# Substitutions in a nanobody designed against a bacterial kinase

A lone isoleucine stands out among the polar side chains on one helical face of the target, a bacterial kinase. This face and the neighboring glutamate-bearing loops form the site for a 113-residue nanobody. All structures and outcomes described here come from computation, not from laboratory measurement.

Target sequence: MLYRFAHKTGSYGVSVIEEDDNQVLVQIEQVIKHPKQGDLHHPNETKNVFFHERKALSQFEKRYTSKSKLRTFNVEELDYIQSLQIAITNLENKLKEENTEHANCSLANLAQLKKDYSIQYKQNFE

Starting nanobody: EVQLVESGGGVVQPGGSLRLSCVASRIISPNAIMAWYRQTPGNQRDWLATIVTPTLFLYADSVKGRFTVSRDNAKNTVYLQMNSLRPEDTALYYCRDYIYDYWGQGTLVTVSS

Backbone model:
């Protein structure tokens, strides 16, 4: 059973590995929404900020969270790699329609992240 | 707002084939992520297939080898070719546009002897 788990600007399908009264240890199984690029404190800005590359949480990465932050969702029959391919492509397509400086910087970051994911997962993301 | 219209559903015998179409009311980006789902009464929608890029196609294990998704950008249409149909494939079939999260109204496929 997977739950929806939000982390910063990304969203993930997670499994529960361990839990106690108020804390759960979750494992990343799917990417639902790829993180937005750039500075979280200056959204949609490129001037005078570090324009951070922001990777999706890795497959099987583990995080502690509160039980109340987990939500049910309709689980799709996708593995992590398939879900990441969809999530990053969906973000790219939205950014290409925006045609702003922020969107162009974001697309450059995503192009580099695709190279990084290809190395990490030994599969072509480009 | 874009409307998606599925068509091509109908009644077919087991082992038969159908091709479903999904036409958008206006031109969609040729790079739009498009997907097919189906739903049986009393159940949630099941994912079937997705066109992620012009060269990347994903399929659920339950339909891999039997169903093929494709698109014709000139006709602004996405297709689902369904072969070797089984009674378990009886469902309402939907297409989806991921960028704008639009869904069609569905087209009914009935596989019965």
């Amino acid at each position: 059973m997977l739950y929806r788990f939000a982390h910063k600007t990304g969203s993930y399908g997670v499994s529960v590995i361990e839990e106690d009264d108020n804390q759960v240890l979750v494992q990343i199984e799917q990417v639902i929404k790829h993180p937005k690029q750039g500075d979280l404190h200056h959204p949609n800005e490129t001037k005078n900020v570090f324009f951070h590359e922001r990777k999706a949480l890795s497959q099987f990465e583990k995080r502690y969270t509160s039980k109340s932050k987990l939500r049910t969702f309709n689980v799709e029959e996708l593995d992590y790699i398939q879900s990441l391919q969809i999530a990053i492509t969906n973000l790219e397509n939205k950014l290409k329609e925006e045609n702003t400086e922020h969107a162009n910087c974001s697309l450059a970051n995503l192009a580099q992240l695709k190279k990084d994911y290809s190395i990490q997962y030994k599969q072509n993301f480009e | 707002e874009v409307q998606l219209v599925e068509s091509g559903g109908g009644v077919v015998q087991p082992g038969g084939s159908l091709r479903l179409s999904c036409v958008a009311s206006r031109i969609i980006s040729p790079n739009a992520i498009m997907a097919w789902y189906r739903q049986t009464p009393g159940n949630q929608r099941d994912w079937l297939a997705t066109i992620v890029t012009p060269t990347l196609f994903l399929y659920a294990d339950s339909v891999k080898g039997r169903f093929t998704v494709s698109r014709d950008n000139a006709k602004n249409t996405v297709y689902l070719q369904m072969n070797s149909l089984r009674p378990e494939d009886t469902a309402l079939y939907y297409c989806r546009d991921y960028i704008y999260d639009y869904w069609g109204q569905g087209t009914l496929v009935t596989v019965s002897s």

Numbering is sequential along each chain and follows no antibody scheme. Initially, the nanobody's three binding loops (CDR1 to CDR3) meet the target helix from Gln82 to Glu97, while its framework meets the target loop around Glu76. Each trial alters the nanobody and is compared with the parent sequence, the best design up to that point.

## Leu58Ile and Tyr100Arg

The calculation strongly favors Leu58Ile with Tyr100Arg, and both enter the parent sequence. In CDR2, Ile58 keeps leucine's packing against target Gln82 and Ile86. In CDR3, Arg100 only grazes target Glu97, to which tyrosine was hydrogen-bonded, although its charge suits that acid. Nanobody Ile99 gains contact with target Asn90, and nanobody Asp61 no longer sits close to the like-charged target Glu77. This trial cannot divide the credit between the substitutions.

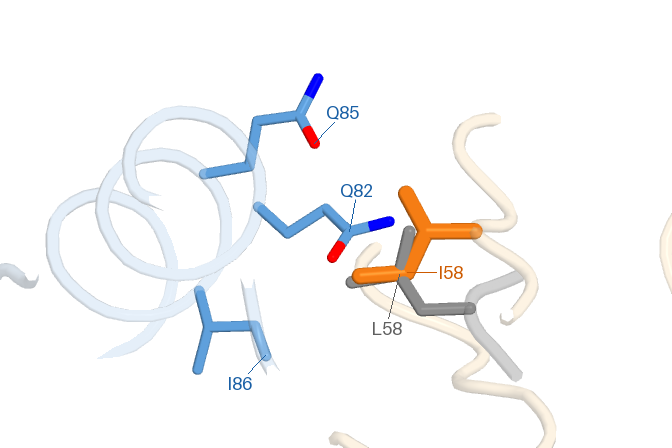
Leu58Ile beside target Gln82, Gln85 and Ile86, with the old side chain gray, the new one orange and target residues blue. Only one of the repeated predictions is pictured each time, with dashes for its possible hydrogen bonds; only those that persist from model to model count as bonds in the text.

## Thr53Glu

Thr53Glu is strongly disfavored. Threonine in CDR2 rests against target Thr89, whereas the variant cannot be placed reliably on the target. A long, charged side chain may fit poorly against this small, neutral partner.

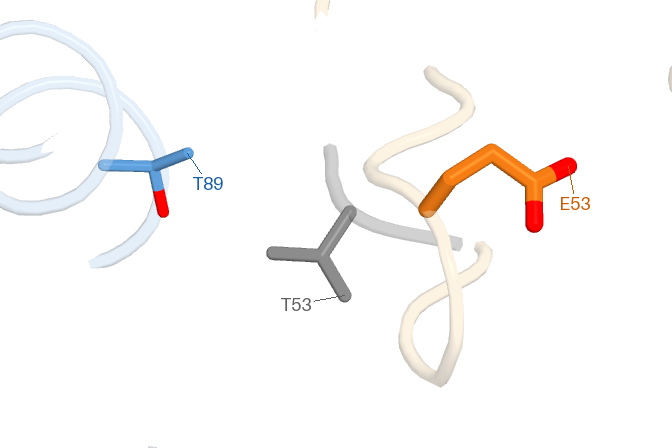
Thr53Glu near target Thr89, overlaid on the parent's pose.

## Leu56Asn and Ile99Glu

Together, Leu56Asn and Ile99Glu are heavily disfavored, and no dependable pose emerges. They replace the hydrophobic side chains that cover target Gln85 from CDR2 and target Asn90 from CDR3. Either or both could be responsible.

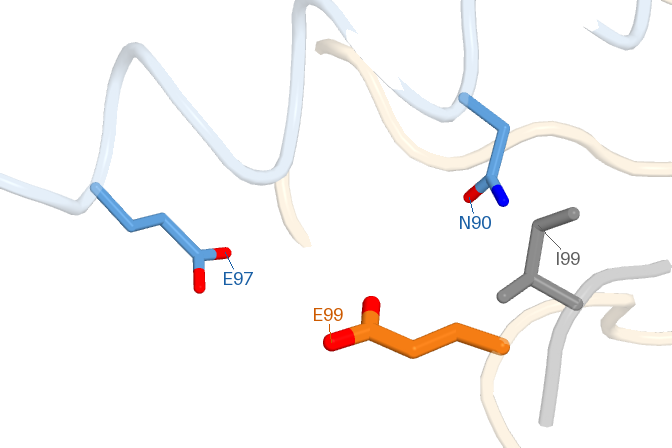
Ile99Glu near target Asn90 and Glu97, overlaid on the parent's pose.

## Asn31Ser and Leu56Thr

The calculation strongly disfavors Asn31Ser with Leu56Thr. Position 31 in CDR1 retains its backbone hydrogen bond to target Asn93, but the shorter Thr56 scarcely reaches target Gln85. That lost packing is the likelier cause, though it is not isolated here.

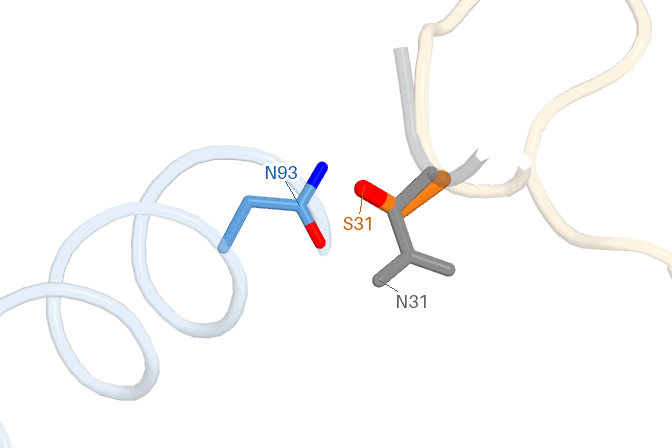
Asn31Ser beside target Asn93.

## Leu56Ser

Leu56Ser is disfavored by a wide margin and leaves the pose uncertain. Small, polar serine probably cannot replace leucine's contact with target Gln85, whose methylene groups offer a nonpolar surface.

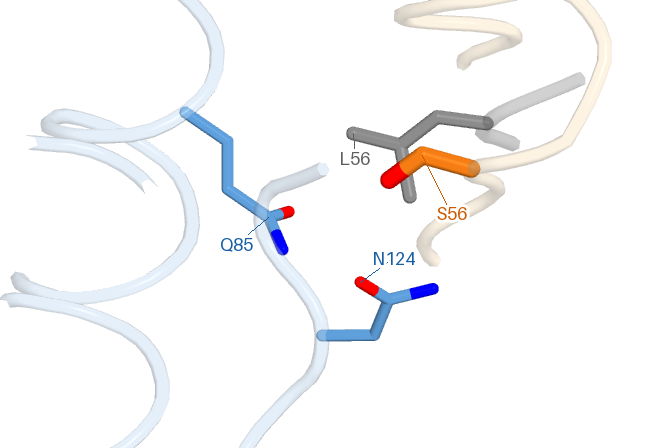
Leu56Ser with target Gln85 and Asn124.

## Val52Leu

Val52Leu is disfavored. Leucine preserves this CDR2 position's contacts with target Ile86 and Thr89 and adds Gln85, but nanobody Leu56 loses its own contact with that glutamine. The larger side chain appears to crowd out its neighbor.

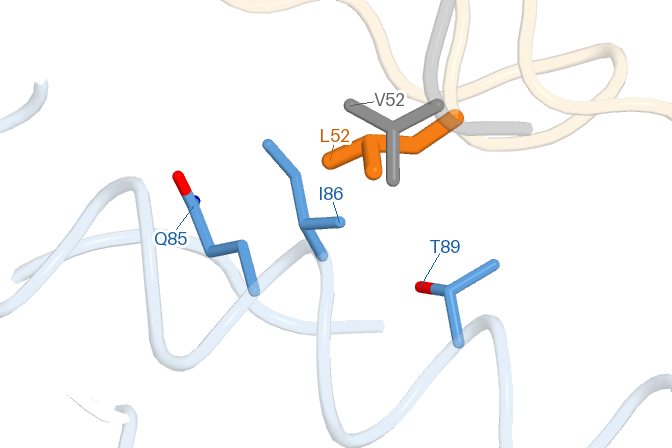
Val52Leu beside target Gln85, Ile86 and Thr89.

## Leu56Asn

Alone, Leu56Asn is strongly disfavored and yields no reliable pose, so it is sufficient to account for the earlier result with Ile99Glu. Asparagine resembles leucine in shape, suggesting that the contact with target Gln85 depends on hydrophobic character.

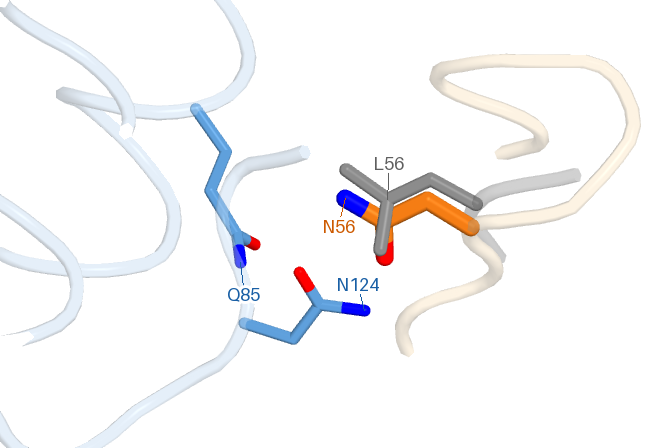
Leu56Asn with target Gln85 and Asn124.

## Ile99Asn

Ile99Asn is neither favored nor disfavored, and the parent sequence keeps isoleucine. Packing against target Asn90 gives way to a hydrogen bond with the same residue, apparently an even exchange.

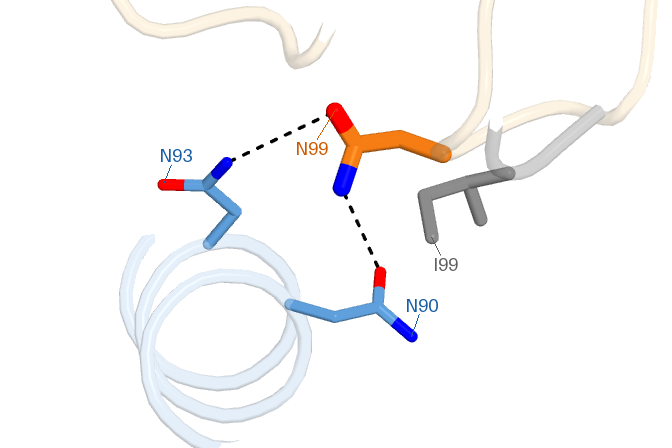
Ile99Asn beside target Asn90 and Asn93.

## Ile99Arg

The calculation heavily disfavors Ile99Arg and finds no trustworthy pose. The spot beside target Asn90 accepts compact isoleucine or asparagine, so arginine's length or charge may be the obstacle.

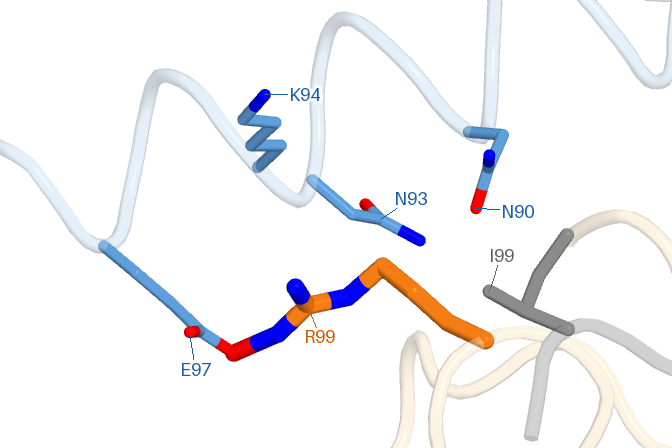
Ile99Arg with target Asn90, Asn93, Lys94 and Glu97.

## Ile33Val and Tyr98His

Ile33Val with Tyr98His is strongly disfavored. Position 33 in CDR1 still meets target Thr89 and Asn90, and position 98 in CDR3 still meets target Ile86, so the contacts do not explain the result. Both replacements are smaller and may bury less surface, but their effects cannot be separated.

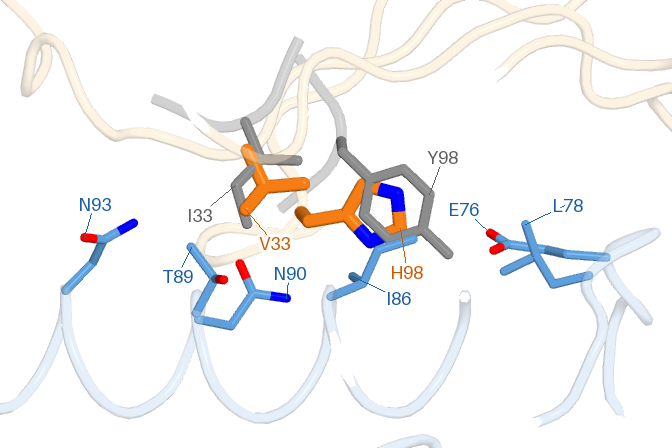
Ile33Val and Tyr98His with target Glu76, Leu78, Ile86, Thr89, Asn90 and Asn93.

## Thr50Gly

Thr50Gly is sharply disfavored, and its pose is unresolved. Threonine makes no persistent target contact, so the cause may be indirect: glycine could leave a cavity or loosen the start of CDR2.

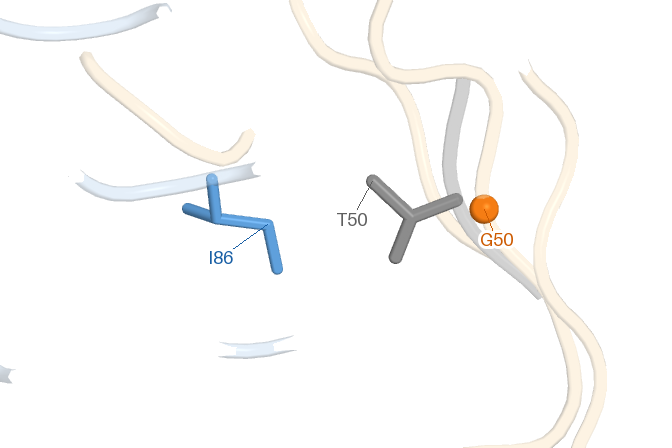
Thr50Gly near target Ile86.

## Val52Ser

Val52Ser is strongly disfavored, with no convincing placement on the target. Serine removes the nonpolar cover that valine gives target Ile86 and Thr89. Taken with the leucine variant, this suggests a need for a compact hydrophobic residue.

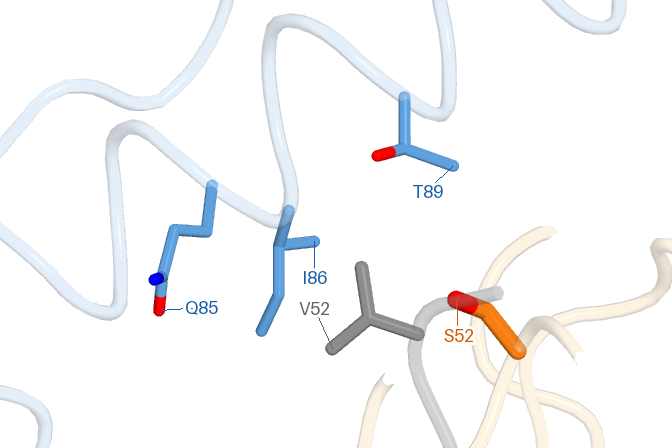
Val52Ser near target Gln85, Ile86 and Thr89, overlaid on the parent's pose.

## Thr55Arg

The calculation favors Thr55Arg, which joins the parent sequence. Threonine at this CDR2 position has no lasting target contact, while arginine just reaches Glu126, the target's C-terminal residue. Charge attraction is a plausible reason, although the contact is marginal.

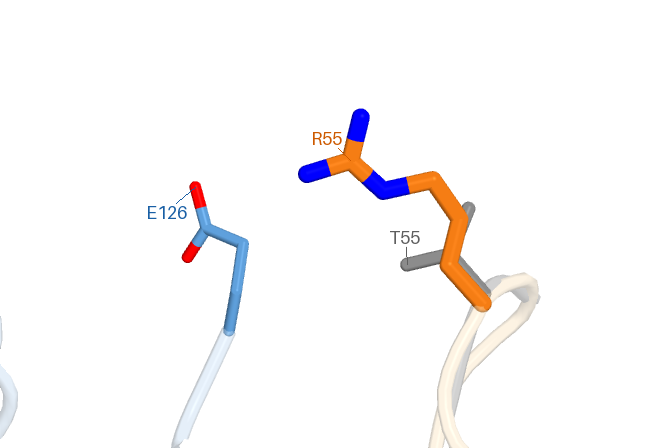
Thr55Arg near target Glu126.

## Ile99Leu

Ile99Leu is disfavored. The side chain leaves target Asn90 for Asn93, Lys94 and Glu97. Nanobody Trp47 and Tyr98 gain contacts with target Glu76, but nanobody Thr53 loses target Thr89, and nanobody Asp61 again approaches target Glu77. Leucine's different branching seems to shift the interface unfavorably.

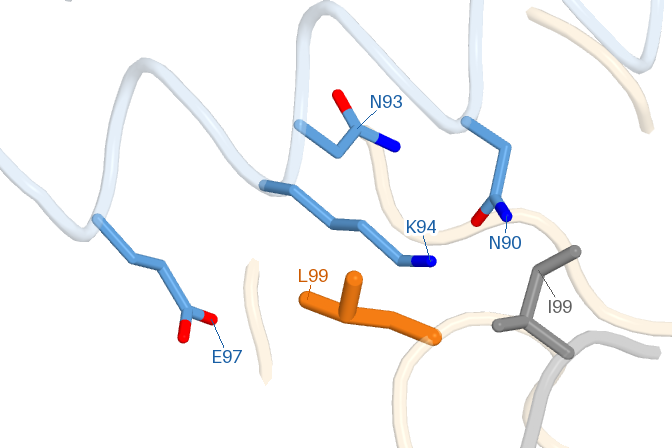
Ile99Leu with target Asn90, Asn93, Lys94 and Glu97.

## Arg100Tyr

The reversion Arg100Tyr is strongly disfavored and has no reliable pose. In the current parent sequence, arginine forms a salt bridge with target Glu97, which neutral tyrosine cannot reproduce. This isolates a contribution from Arg100, probably through its charge.

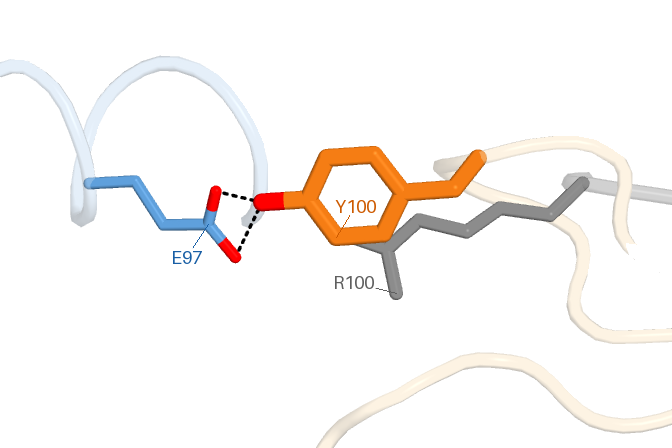
Arg100Tyr near target Glu97.

## Thr50Ile

Thr50Ile is favored and is carried into the parent sequence. Threonine now brushes target Ile86, while isoleucine lightly touches both Ile86 and Leu78. Framework Trp47 also gains a hydrogen bond to the backbone of target Glu77. Nonpolar bulk may fill the space beside these two hydrophobic target residues, consistent with the glycine result.

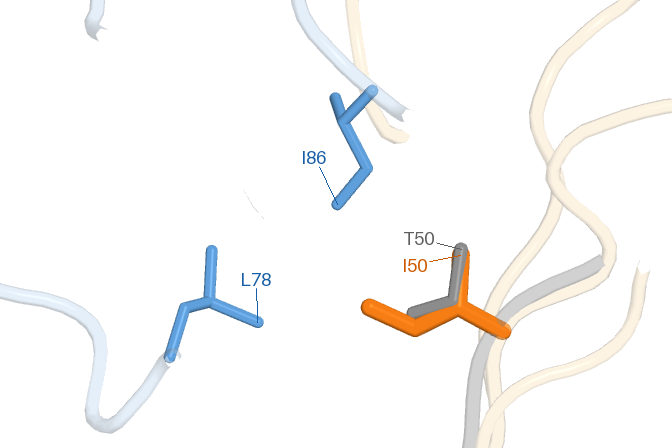
Thr50Ile beside target Leu78 and Ile86.

## Ile58Val

The calculation disfavors Ile58Val. Both side chains lie against target Gln82. Nanobody Tyr37 and Ile50 gain packing with target Glu76 and Ile86, respectively, while nanobody Val52 loses the contact it has by now made with target Gln85. These mixed changes offer no clear explanation, though valine may underfill the position.

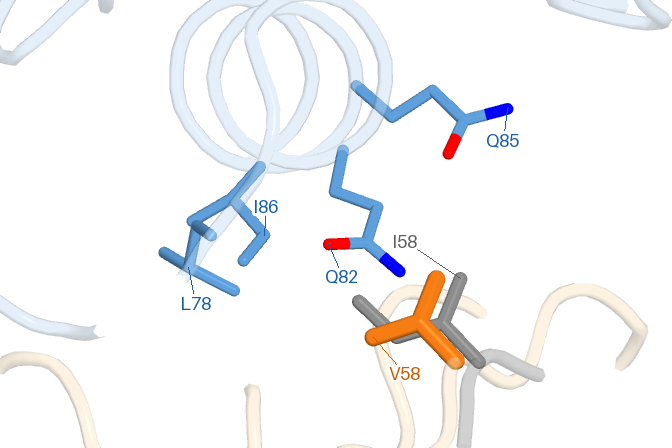
Ile58Val with target Leu78, Gln82, Gln85 and Ile86.

## Thr53Leu and Tyr59Ser

Thr53Leu with Tyr59Ser is heavily disfavored, and no dependable pose results. In CDR2, Thr53 sits against target Thr89 and Tyr59 only skims target Gln82. Crowding at position 53 would agree with the glutamate variant, but removing the aromatic ring at position 59 could also matter.

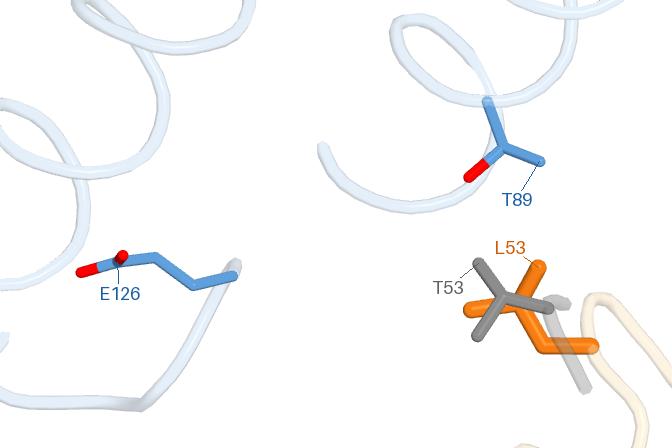
Thr53Leu with target Thr89 and Glu126.

## Resulting design

The best design carries Thr50Ile, Thr55Arg, Leu58Ile and Tyr100Arg. The calculation strongly favors it over the starting nanobody and predicts its interface with confidence.

Best sequence: EVQLVESGGGVVQPGGSLRLSCVASRIISPNAIMAWYRQTPGNQRDWLAIIVTPRLFIYADSVKGRFTVSRDNAKNTVYLQMNSLRPEDTALYYCRDYIRDYWGQGTLVTVSS

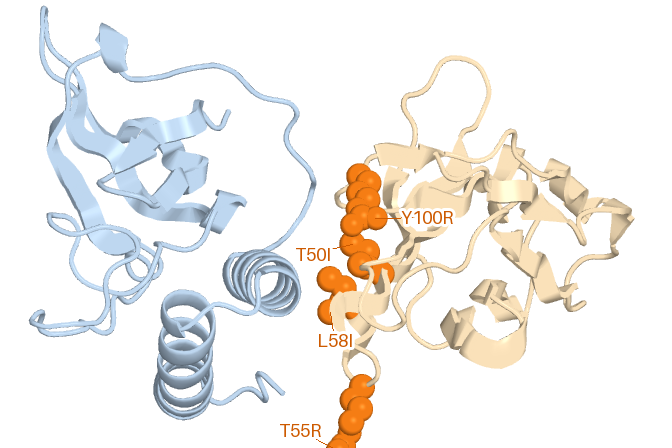
The whole final complex, with the target pale blue, the nanobody pale orange and side chains that differ from the start as orange spheres.

## What the predictions favor at this site

The predictions favor closely fitted, largely nonpolar packing along the target helix. Nanobody Ile58 covers target Gln82, Leu56 covers Gln85, and Val52 spans Gln85, Ile86 and Thr89. Nanobody Thr53, Ile33 and Tyr98 complete the patch, and Ile50 is preferred beside target Leu78 and Ile86. Position 99 accepts isoleucine or asparagine against target Asn90.

At the edges, the predictions favor arginine at nanobody positions 55 and 100, near target Glu126 and Glu97, although neither makes a firm contact in the final model. Nanobody Arg96 and Tyr37 pair with target Glu76, and Trp47 bonds to the target's Glu77 backbone. These three are present throughout but untested by substitution.

The substitutions to avoid, by prediction, are polar residues at nanobody positions 52 and 56, leucine at 52 or 99, arginine at 99, glutamate at 53, glycine at 50, valine at 58 and tyrosine at 100.